# Substitutions in an antibody Fv modelled against a bacterial HTH hxlR-type domain-containing protein

Target sequence: MSNKLLLKNSNIVSLRSKCPLSCALDILGDKWSLLIIRDMLHFKKKTFKDFFASDENIASNILSSRLKRLEKFGIISKTKLRNNKKTNIYRLTSTGLELIPAILELSKWGYKNVKALNSKKLDFLATNSSKEKIMENLKHAYLNAVK

Starting Fv sequence: VH: EVQLQESGPSLVKPSQTLSLTCSVTGDFVDGDPWSWIRKFPGNKLEYMGYIGPFYFIYYHPSLKSRISITRDTSKNQYYLQLNSVTTEDTATYYCARYNLDYWGQGTSVTVSS VL: DIVLTQSPATLSVTPGDSVSLSCRASQSVSDNLHWYQQKSHESPRLLIKYADELESGIPSRFSGSGSGTDFTLSINSVETEDFGMYFCQQRRRSPITFGGGTKLEIK

This is the structural model for those sequences.
């Protein structure tokens, strides 16, 4: 049987256990959810069309499903501009922005441990700045881009 | 307001390394991906690559063995290094933000003996 | 690589004419096709994103259309300031590629 919890918008999800990591994976534990958040943070992507243009080649139905799930759990929000009611604009919430450190650490692990399949031979420029400064600059750049 | 400006030599000899600097104001070089693009004689544009946050770097496959893009967050600059240049690398070089909404003015580089 | 073929290579017009510039992709780019203008001695300027979305600050005489492999940039009533090079660009798949350009020149 699954545990249930109420999230901010009265959403209910089945939880496999009470372990916090397991709970996070019940929400984020697929090939796409963290990449969508990466693309919002790194590339300032805002629209379905933006996200669809990923190098990982996400299928449109999967992208739609993952954006809906991320919104349902309050990690992203969507709006429409008054003069452009056709296009949804997605933004990270404050809850979503709390994932910056996790995405950074997972990226560092991947760079170090999966070199044969990534941009090997590239030095990390992060050695010129503290991790905290990099995260704050990224957050600041994101917030400026979505004003 | 975001501003970018390229700097570096205008003439480089064949087989040498081309080194260019892009100075950025109004934004952070580690907060966005930052690109290098070049325009050849005859108006052909080539997207050379970018350096992004979270250790993401992209290089055009045709340049992968010769290109390096790096940055220095303390100076808010990023750099292009292109090794073993030939006359076919003669072009105007631009730095630009990833979404290509802000561009530098461009710097003309000639590769000649 | 996705090849973008622009036609015509050169288009000679008189101010006041309306024109269309073509960009054809070697495979579908959905609507992830963007248009840039580059005037003599200037950097490229973004005009249209995602095939038909006019960039802020660009005059409404510019418009874009198309999806998949066939795209068009239209200029209603060309003004003297519009002469220059026009490039299409796709960002659907790496590598990011540009078209060969169309030169819009005075007749």
């Amino acid at each position: 049987m699954s545990n249930k919890l109420l999230l901010k918008n009265s959403n209910i999800v089945s939880l496999r256990s009470k372990c916090p990591l397991s709970c996070a994976l019940d929400i984020l534990g697929d090939k796409w959810s963290l990449l969508i958040i990466r693309d919002m943070l790194h590339f300032k992507k805002k629209t379905f069309k933006d996200f669809f243009a990923s190098d990982e080649n996400i299928a449109s139905n999967i992208l739609s499903s993952r954006l809906k799930r991320l919104e349902k759990f309050g990690i992203i929000s969507k709006t429409k501009l008054r003069n452009n009611k056709k296009t949804n604009i997605y933004r990270l919430t404050s809850t979503g922005l709390e994932l910056i450190p996790a995405i950074l650490e997972l990226s560092k692990w991947g760079y170090k441990n999966v070199k044969a399949l990534n941009s090997k031979k590239l030095d990390f420029l992060a050695t010129n700045s503290s991790k905290e400064k990099i995260m704050e600059n990224l957050k600041h750049a994101y917030l400026n881009a979505v004003k | 307001e975001v501003q970018l400006q390229e700097s570096g030599p205008s003439l480089v000899k064949p087989s040498q390394t081309l080194s260019l600097t892009c100075s950025v104001t109004g934004d952070f070089v580690d907060g966005d991906p930052w690109s290098w693009i070049r325009k050849f004689p005859g108006n052909k544009l080539e997207y050379m690559g970018y350096i992004g946050p979270f250790y993401f770097i992209y290089y055009h496959p045709s340049l992968k063995s010769r290109i390096s893009i790096t940055r220095d967050t303390s100076k808010n600059q990023y750099y292009l290094q292109l090794n073993s240049v030939t006359t076919e690398d003669t072009a105007t070089y631009y730095c630009a933000r990833y979404n290509l909404d802000y561009w530098g003015q461009g710097t003309s580089v000639t590769v000649s003996s | 690589d996705i090849v973008l073929t622009q036609s015509p290579a050169t288009l000679s017009v008189t101010p006041g004419d309306s024109v269309s510039l073509s960009c054809r992709a070697s495979q579908s780019v959905s609507d992830n096709l963007h248009w840039y203008q580059q005037k003599s001695h200037e950097s490229p300027r973004l005009l249209i994103k995602y095939a038909d979305e006019l960039e802020s600050g660009i005059p409404s005489r510019f418009s874009g259309s198309g999806s998949g492999t066939d795209f068009t940039l239209s200029i209603n009533s060309v003004e003297t300031e519009d002469f220059g090079m026009y490039f299409c660009q796709q960002r659907r798949r790496s590598p990011i590629t540009f078209g060969g350009g169309t030169k819009l020149e005075i007749k």

In the starting model, the heavy chain covered a largely helical surface that included His42, Phe43, Leu104, Phe124 and Leu138. The light chain met a more polar stretch from Lys49 to Asn57. Heavy- and light-chain residues carry the prefixes H: and L:, and target residues have none. Numbering is sequential along each chain and follows no antibody scheme.

All structures and binding effects were computed, not measured, and may be mistaken. Each trial modified the incumbent, the best design up to that point, and was compared with it.

## Trial 1

Swapping H:Gly31 to Tyr and H:Pro53 to Ala gave a much weaker predicted binder. H:Gly31 in CDR-H1 had formed a backbone hydrogen bond to Lys44, and H:Pro53 in CDR-H2 had rested against His42 and Leu138. The variant could not be placed reliably. Glycine permits unusual backbone angles and proline restricts them, so either substitution may have reshaped its loop.

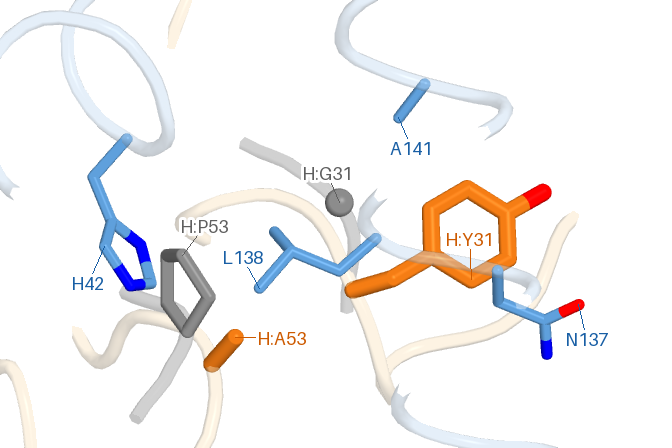
H:Gly31 to Tyr and H:Pro53 to Ala near His42, Asn137, Leu138 and Ala141, with old side chains gray, new ones orange and target residues blue. Only one of the repeated predictions is pictured each time, with dashes for its possible hydrogen bonds; the text follows the consensus of the predictions, so the two can differ.

## Trial 2

The variant with H:Asp32 to Glu, H:Tyr98 to Phe and L:Arg92 to Ile lost predicted affinity. H:Asp32 had formed a salt bridge with Lys44, H:Tyr98 had touched Phe43, and L:Arg92 had hydrogen-bonded to Asn57 and the Phe52 backbone. An isoleucine side chain cannot donate such bonds, but without a dependable pose the cause remained open.

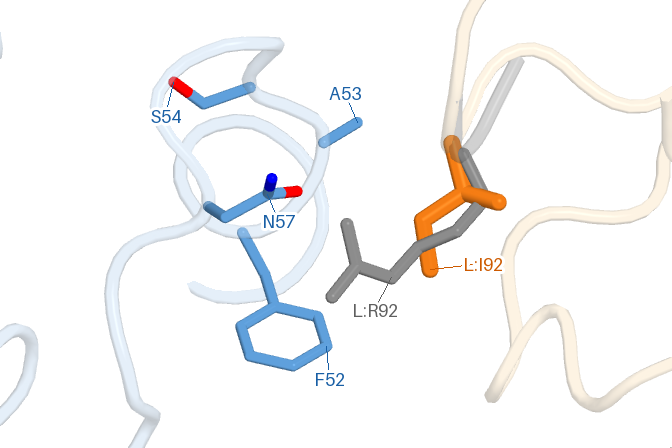
L:Arg92 to Ile beside Phe52, Ala53, Ser54 and Asn57.

## Trial 3

Together, H:Tyr98 to Thr, L:Ser30 to Gly and L:Ser94 to Thr spared predicted affinity. L:Thr94 retained a hydroxyl and the hydrogen bond to Asp55. Removing H:Tyr98 from CDR-H3 cost its packing against Phe43, and L:Gly30 gave up a marginal contact with Phe52. New packing of H:Asp30 against Asn137 and H:Thr70 against Phe124 may have compensated. The starting design remained the incumbent.

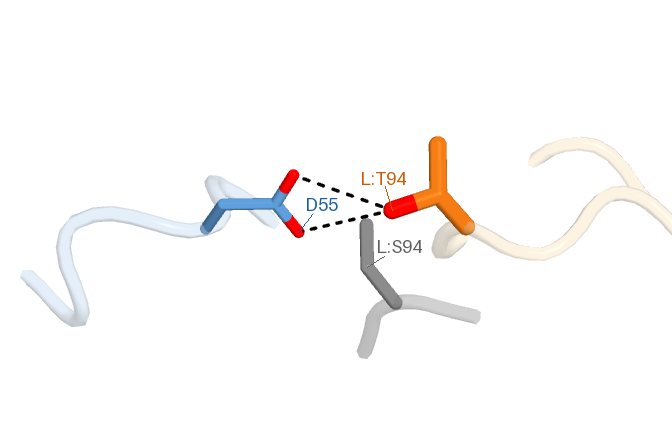
L:Ser94 to Thr beside Asp55.

## Trial 4

With H:Asp30 to Thr, H:Gly31 to Leu and L:Glu53 to Asp engineered in, the Fv was modelled as a looser partner. The original residues had bonded to Asn137, Lys44 and Lys49, respectively. Leucine added bulk to CDR-H1 and aspartate shortened the reach toward Lys49, but the pose was too uncertain to implicate either.

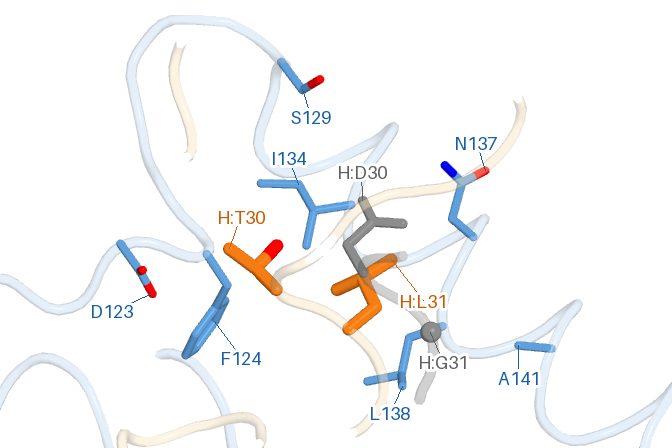
H:Gly31 to Leu and H:Asp30 to Thr, with nearby residues including Ile134, Asn137, Leu138 and Ala141.

## Trial 5

H:Phe54 to Leu with L:Asp31 to Ser improved predicted target engagement, and this variant became the incumbent. In CDR-H2, the phenylalanine had contacted Leu104 and Leu138, whereas leucine lay against His42 and Leu138. A smaller, branched side chain may have fitted this hydrophobic recess better, although the substitutions were not separated. The gain came despite losing the salt bridge from L:Asp31 to Lys49 and the packing of L:Arg92 against Phe52.

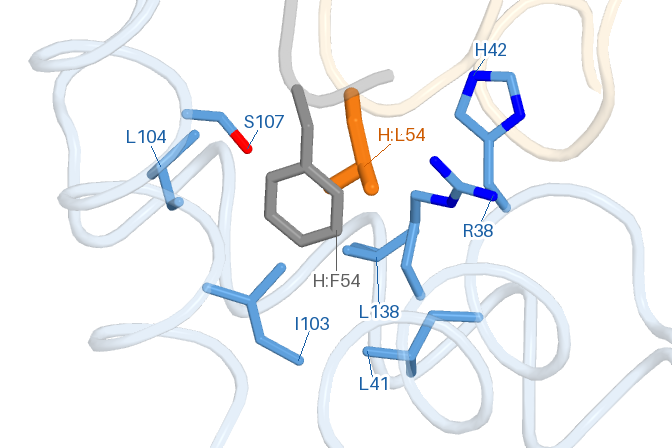
H:Phe54 to Leu among residues including His42, Ile103, Leu104 and Leu138.

## Trial 6

Swapping H:Tyr59 to Asn left predicted binding much like that of the incumbent, which was retained. This CDR-H2 tyrosine had only grazed Asp123, and asparagine made no lasting contact, suggesting a peripheral position. The pose shifted: H:Phe56 left His42, while H:Tyr55 packed against it and the H:Leu54 backbone hydrogen-bonded to it.

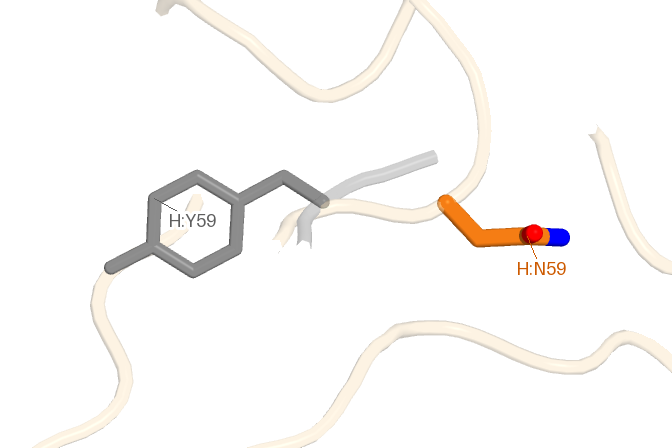
H:Tyr59 to Asn, with the old binder laid onto the new pose and no target residue close enough to draw.

## Trial 7

The L:Glu53 to Gln variant kept roughly the incumbent's predicted affinity and was not carried forward. Removing the charge from this CDR-L2 residue replaced its salt bridge to Lys49 with glancing contacts at Thr47, Lys49 and Asp50. The ion pair apparently contributed little, as is common where water competes for both charges.

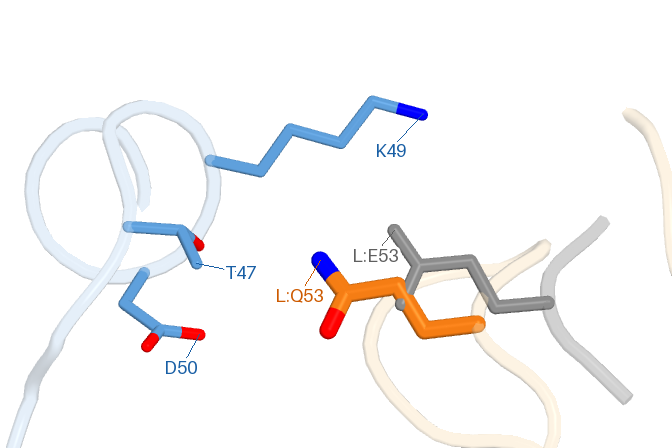
L:Glu53 to Gln beside Thr47, Lys49 and Asp50.

## Trial 8

H:Phe28 to Thr and H:Tyr59 to Leu left predicted affinity essentially intact, and the incumbent stood. The aromatic rings had merely brushed Asn144 and Asp123, respectively, so there was probably little to lose. Neither replacement engaged the target steadily. Elsewhere, H:Ile57 gained a backbone-to-backbone hydrogen bond with Lys121, and L:Arg92 bonded to the Phe52 backbone.

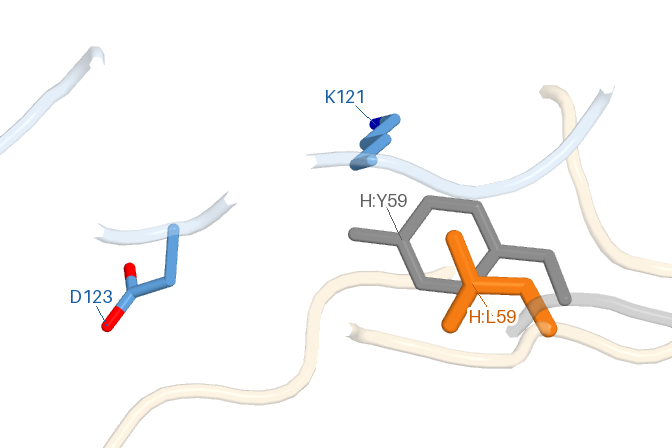
H:Tyr59 to Leu near Lys121 and Asp123.

## Trial 9

Once H:Asp32 to Asn, H:Asp101 to Glu and L:Glu55 to Met were introduced, the Fv was a tighter predicted partner and became the incumbent. H:Asp32 had by then been only loosely touching Lys44, whereas the neutral asparagine packed against it. The other substituted positions made no steady target contact before or after.

The pose also moved, bringing H:Leu54 against Phe124, while H:Tyr55 packed against Tyr111 and hydrogen-bonded to the Lys108 backbone. This reseating of CDR-H2 may explain the gain, which could not be assigned to one substitution.

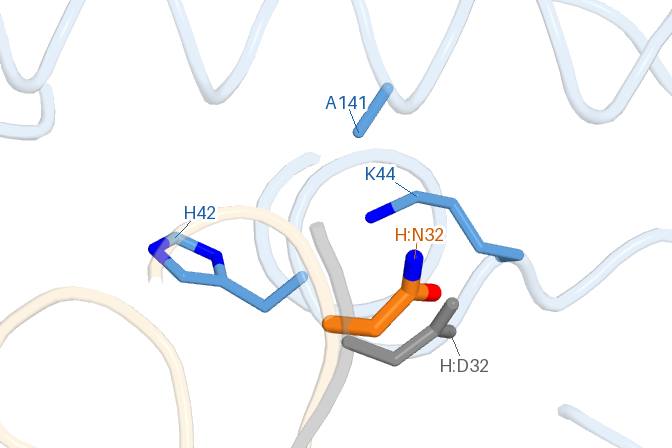
H:Asp32 to Asn near His42, Lys44 and Ala141.

## Trial 10

H:Asp30 to Lys, H:Gly31 to Asp and H:Tyr50 to Lys sharply reduced predicted engagement. H:Lys30 lost the aspartate's hydrogen bond and packing with Asn137. H:Asp31 kept the backbone bond to Lys44 and reached Ala141, while H:Lys50 still lay against Phe43. Placing charges beside these nonpolar residues may have been costly. H:Pro53 also separated from Leu138, and H:Tyr55 lost its bond to Lys108.

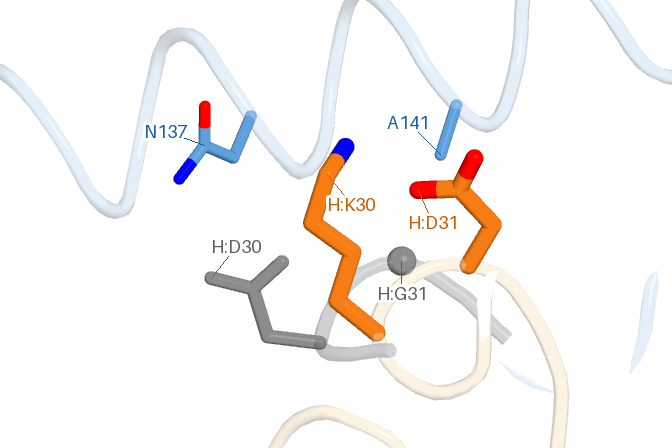
H:Gly31 to Asp and H:Asp30 to Lys near Asn137 and Ala141.

## Trial 11

Swapping H:Pro33 to Lys, L:Asp52 to Gly and L:Glu53 to Tyr produced a far weaker predicted binder with no trustworthy pose. H:Pro33 had packed against Phe43, L:Asp52 had skimmed Lys49, and L:Glu53 had formed a salt bridge with that lysine. Since the bridge had been dispensable in trial 7, a long, charged side chain beside Phe43 was a plausible, though unproven, cause.

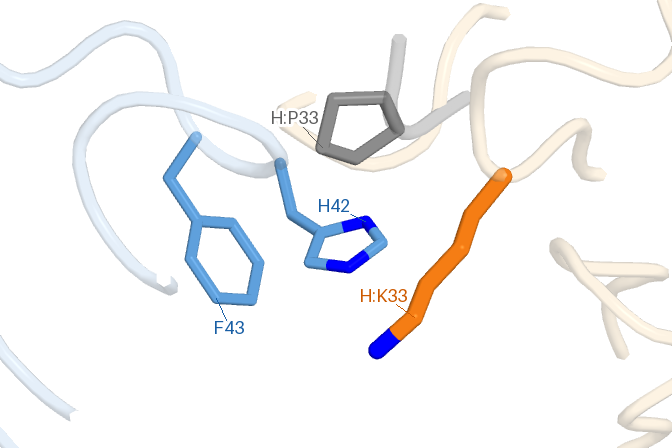
H:Pro33 to Lys beside His42 and Phe43.

## Trial 12

The variant with H:Pro33 to Thr and L:Ser31 to Gly held its predicted affinity without displacing the incumbent. The compact threonine preserved packing against Phe43 and added a hydrogen bond to the His42 backbone. L:Gly31 gave up only a faint contact with Lys49. Elsewhere, gains and losses may have balanced: H:Leu54 exchanged Phe124 for Ile103 and L:Ser94 bonded to Asp55, while H:Tyr55 lost its bond to Lys108 and H:Arg71 its salt bridge to Asp123.

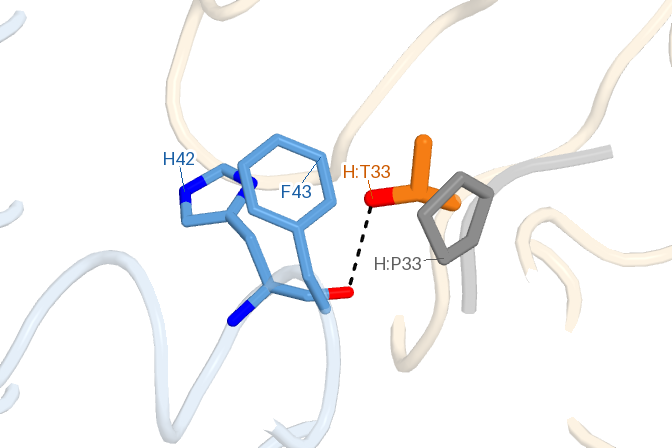
H:Pro33 to Thr beside His42 and Phe43.

## Trial 13

H:Pro33 to Ile, H:Tyr50 to Phe and H:Pro53 to Asp severely compromised predicted affinity. H:Ile33 retained Phe43 and reached His42, but H:Phe50 no longer contacted Phe43. H:Asp53 kept His42 and lost Leu138, a hydrophobic neighbour poorly suited to a carboxylate. H:Tyr55 also lost its contacts with Lys108 and Leu125. Disruption of CDR-H2 therefore seemed a likely contributor.

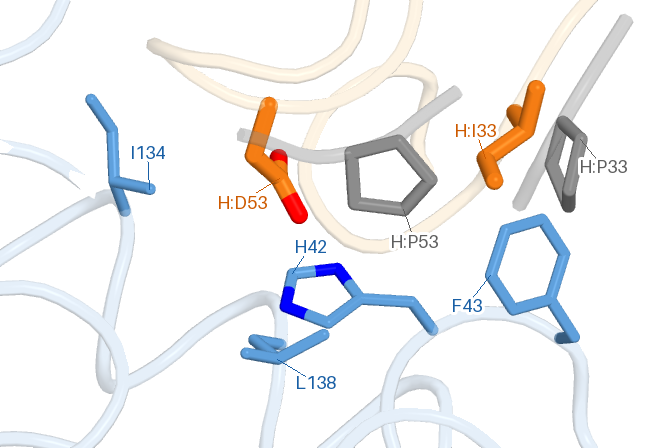
H:Pro53 to Asp and H:Pro33 to Ile near His42, Phe43, Ile134 and Leu138.

## Trial 14

With H:Gly31 to Leu, H:Leu54 to Ile and L:Ser30 to Asn built in, the Fv was expected to be a looser partner. H:Leu31 kept the backbone bond to Lys44 and added packing against Ala141 and Asn144, while L:Asn30 made closer contact with Phe52. However, the pose shifted, and H:Ile54 lay against Asn137 and Leu138 instead of His42, Leu104 and Phe124. H:Asp30 lost Asn137 and H:Pro53 lost Leu138. Bulk at H:31, or isoleucine's branching close to the backbone, may have unseated the loops.

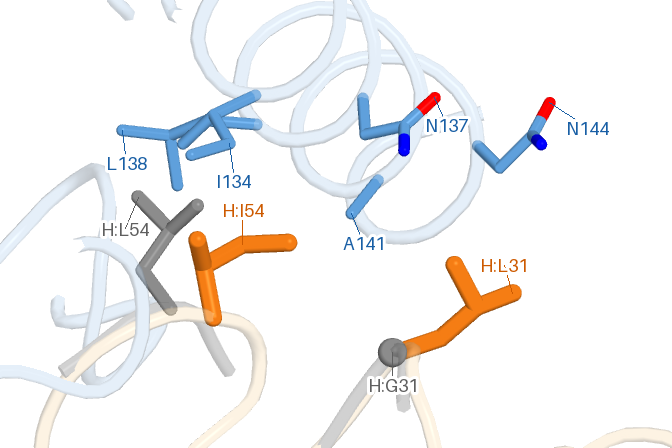
H:Leu54 to Ile and H:Gly31 to Leu near Ile134, Asn137, Leu138, Ala141 and Asn144, with the old binder laid onto the new pose.

## Trial 15

H:Tyr50 to Lys alone reduced predicted engagement relative to the incumbent. The CDR-H2 tyrosine had packed against Phe43, which lysine scarcely reached; a flexible, charged chain was probably a poor replacement for the ring. H:Leu54 also lost Phe124, and H:Tyr55 lost Tyr111 and its bond to Lys108. New polar contacts, from H:Thr73 to Ser129 and L:Asp52 to Lys49, did not compensate. This substitution may thus have contributed to the larger loss in trial 10.

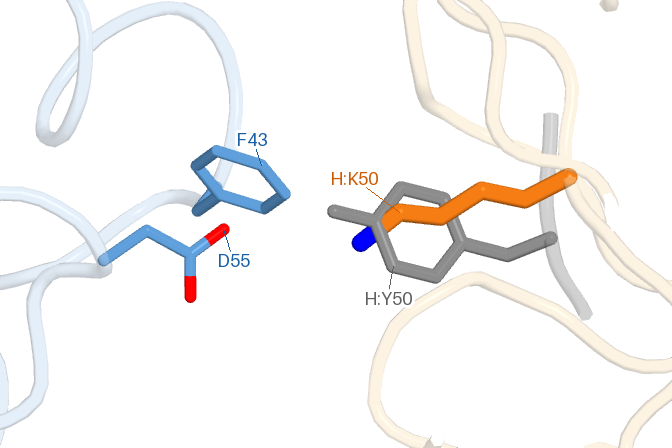
H:Tyr50 to Lys near Phe43 and Asp55.

## Trial 16

Swapping H:Phe56 to Met gave a stronger predicted binder, which became the incumbent. Methionine contacted Arg38, His42 and Phe43, just as phenylalanine had, but the pose shifted. H:Tyr50 now packed against His42, the H:Pro53 backbone hydrogen-bonded to it, and H:Leu54 reached Ile103. The slimmer, flexible side chain may have let CDR-H2 settle around His42. The gain came although H:Pro33 lost Phe43, H:Leu54 lost Phe124 and H:Tyr55 lost its bond to Lys108.

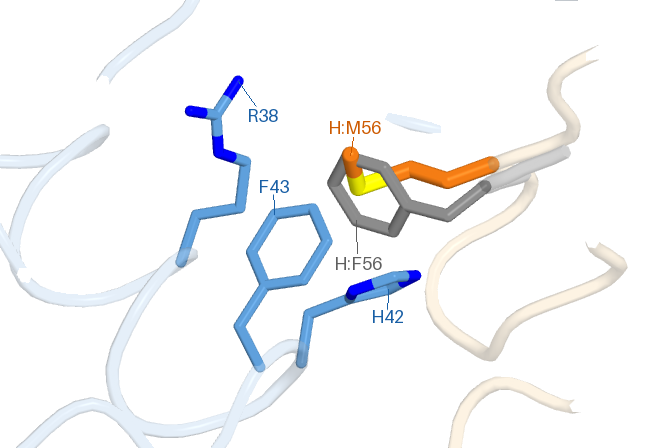
H:Phe56 to Met beside Arg38, His42 and Phe43.

## Best design and preferences of the site

The best design came from trial 16. It was predicted to bind far better than the starting Fv, with a confidently modelled interface. It carried H:Asp32 to Asn, H:Phe54 to Leu, H:Phe56 to Met, H:Asp101 to Glu, L:Asp31 to Ser and L:Glu55 to Met.

Final Fv sequence: VH: EVQLQESGPSLVKPSQTLSLTCSVTGDFVDGNPWSWIRKFPGNKLEYMGYIGPLYMIYYHPSLKSRISITRDTSKNQYYLQLNSVTTEDTATYYCARYNLEYWGQGTSVTVSS VL: DIVLTQSPATLSVTPGDSVSLSCRASQSVSSNLHWYQQKSHESPRLLIKYADELMSGIPSRFSGSGSGTDFTLSINSVETEDFGMYFCQQRRRSPITFGGGTKLEIK

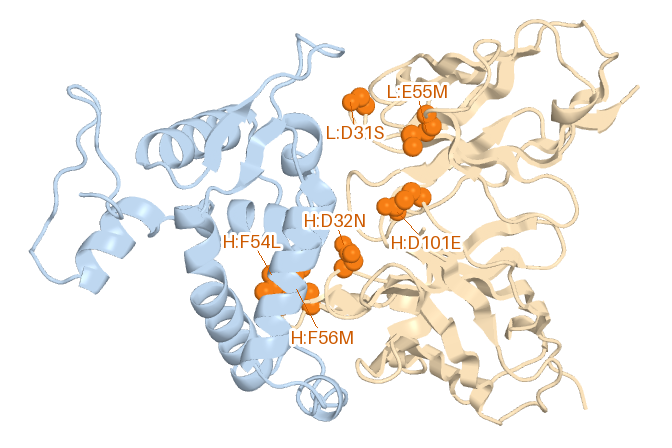
The final complex, with the target pale blue, the binder pale orange and side chains that differ from the start as orange spheres.

The predictions favored a mainly hydrophobic CDR-H2 fitted around His42 and Phe43. They supported tyrosine at H:50, proline at H:53 against Leu138, leucine at H:54 toward Ile103 and Leu104, and flexible methionine at H:56 beside Arg38. H:Tyr55, never varied, covered Leu104, Tyr111 and Phe124. Only the preferences for tyrosine over lysine at H:50 and methionine over phenylalanine at H:56 were tested in isolation.

In CDR-H1, the favored designs kept H:Asp30 against Asn137, H:Gly31 and H:Asn32 against Lys44, and a compact proline at H:33, where threonine was tolerated. The light chain supplied hydrogen bonds from L:Tyr50 to Asp50, and from L:Arg92, L:Arg93 and L:Ser94 to the stretch from Phe52 to Asn57. Individual salt bridges to Lys49 and the rings at H:28 and H:59 appeared dispensable.

The predictions argued against lysine at H:50. Less certainly, because these substitutions came in combinations, they disfavored enlarging H:Gly31, replacing H:Pro53, and introducing lysine at H:33 or isoleucine at H:54.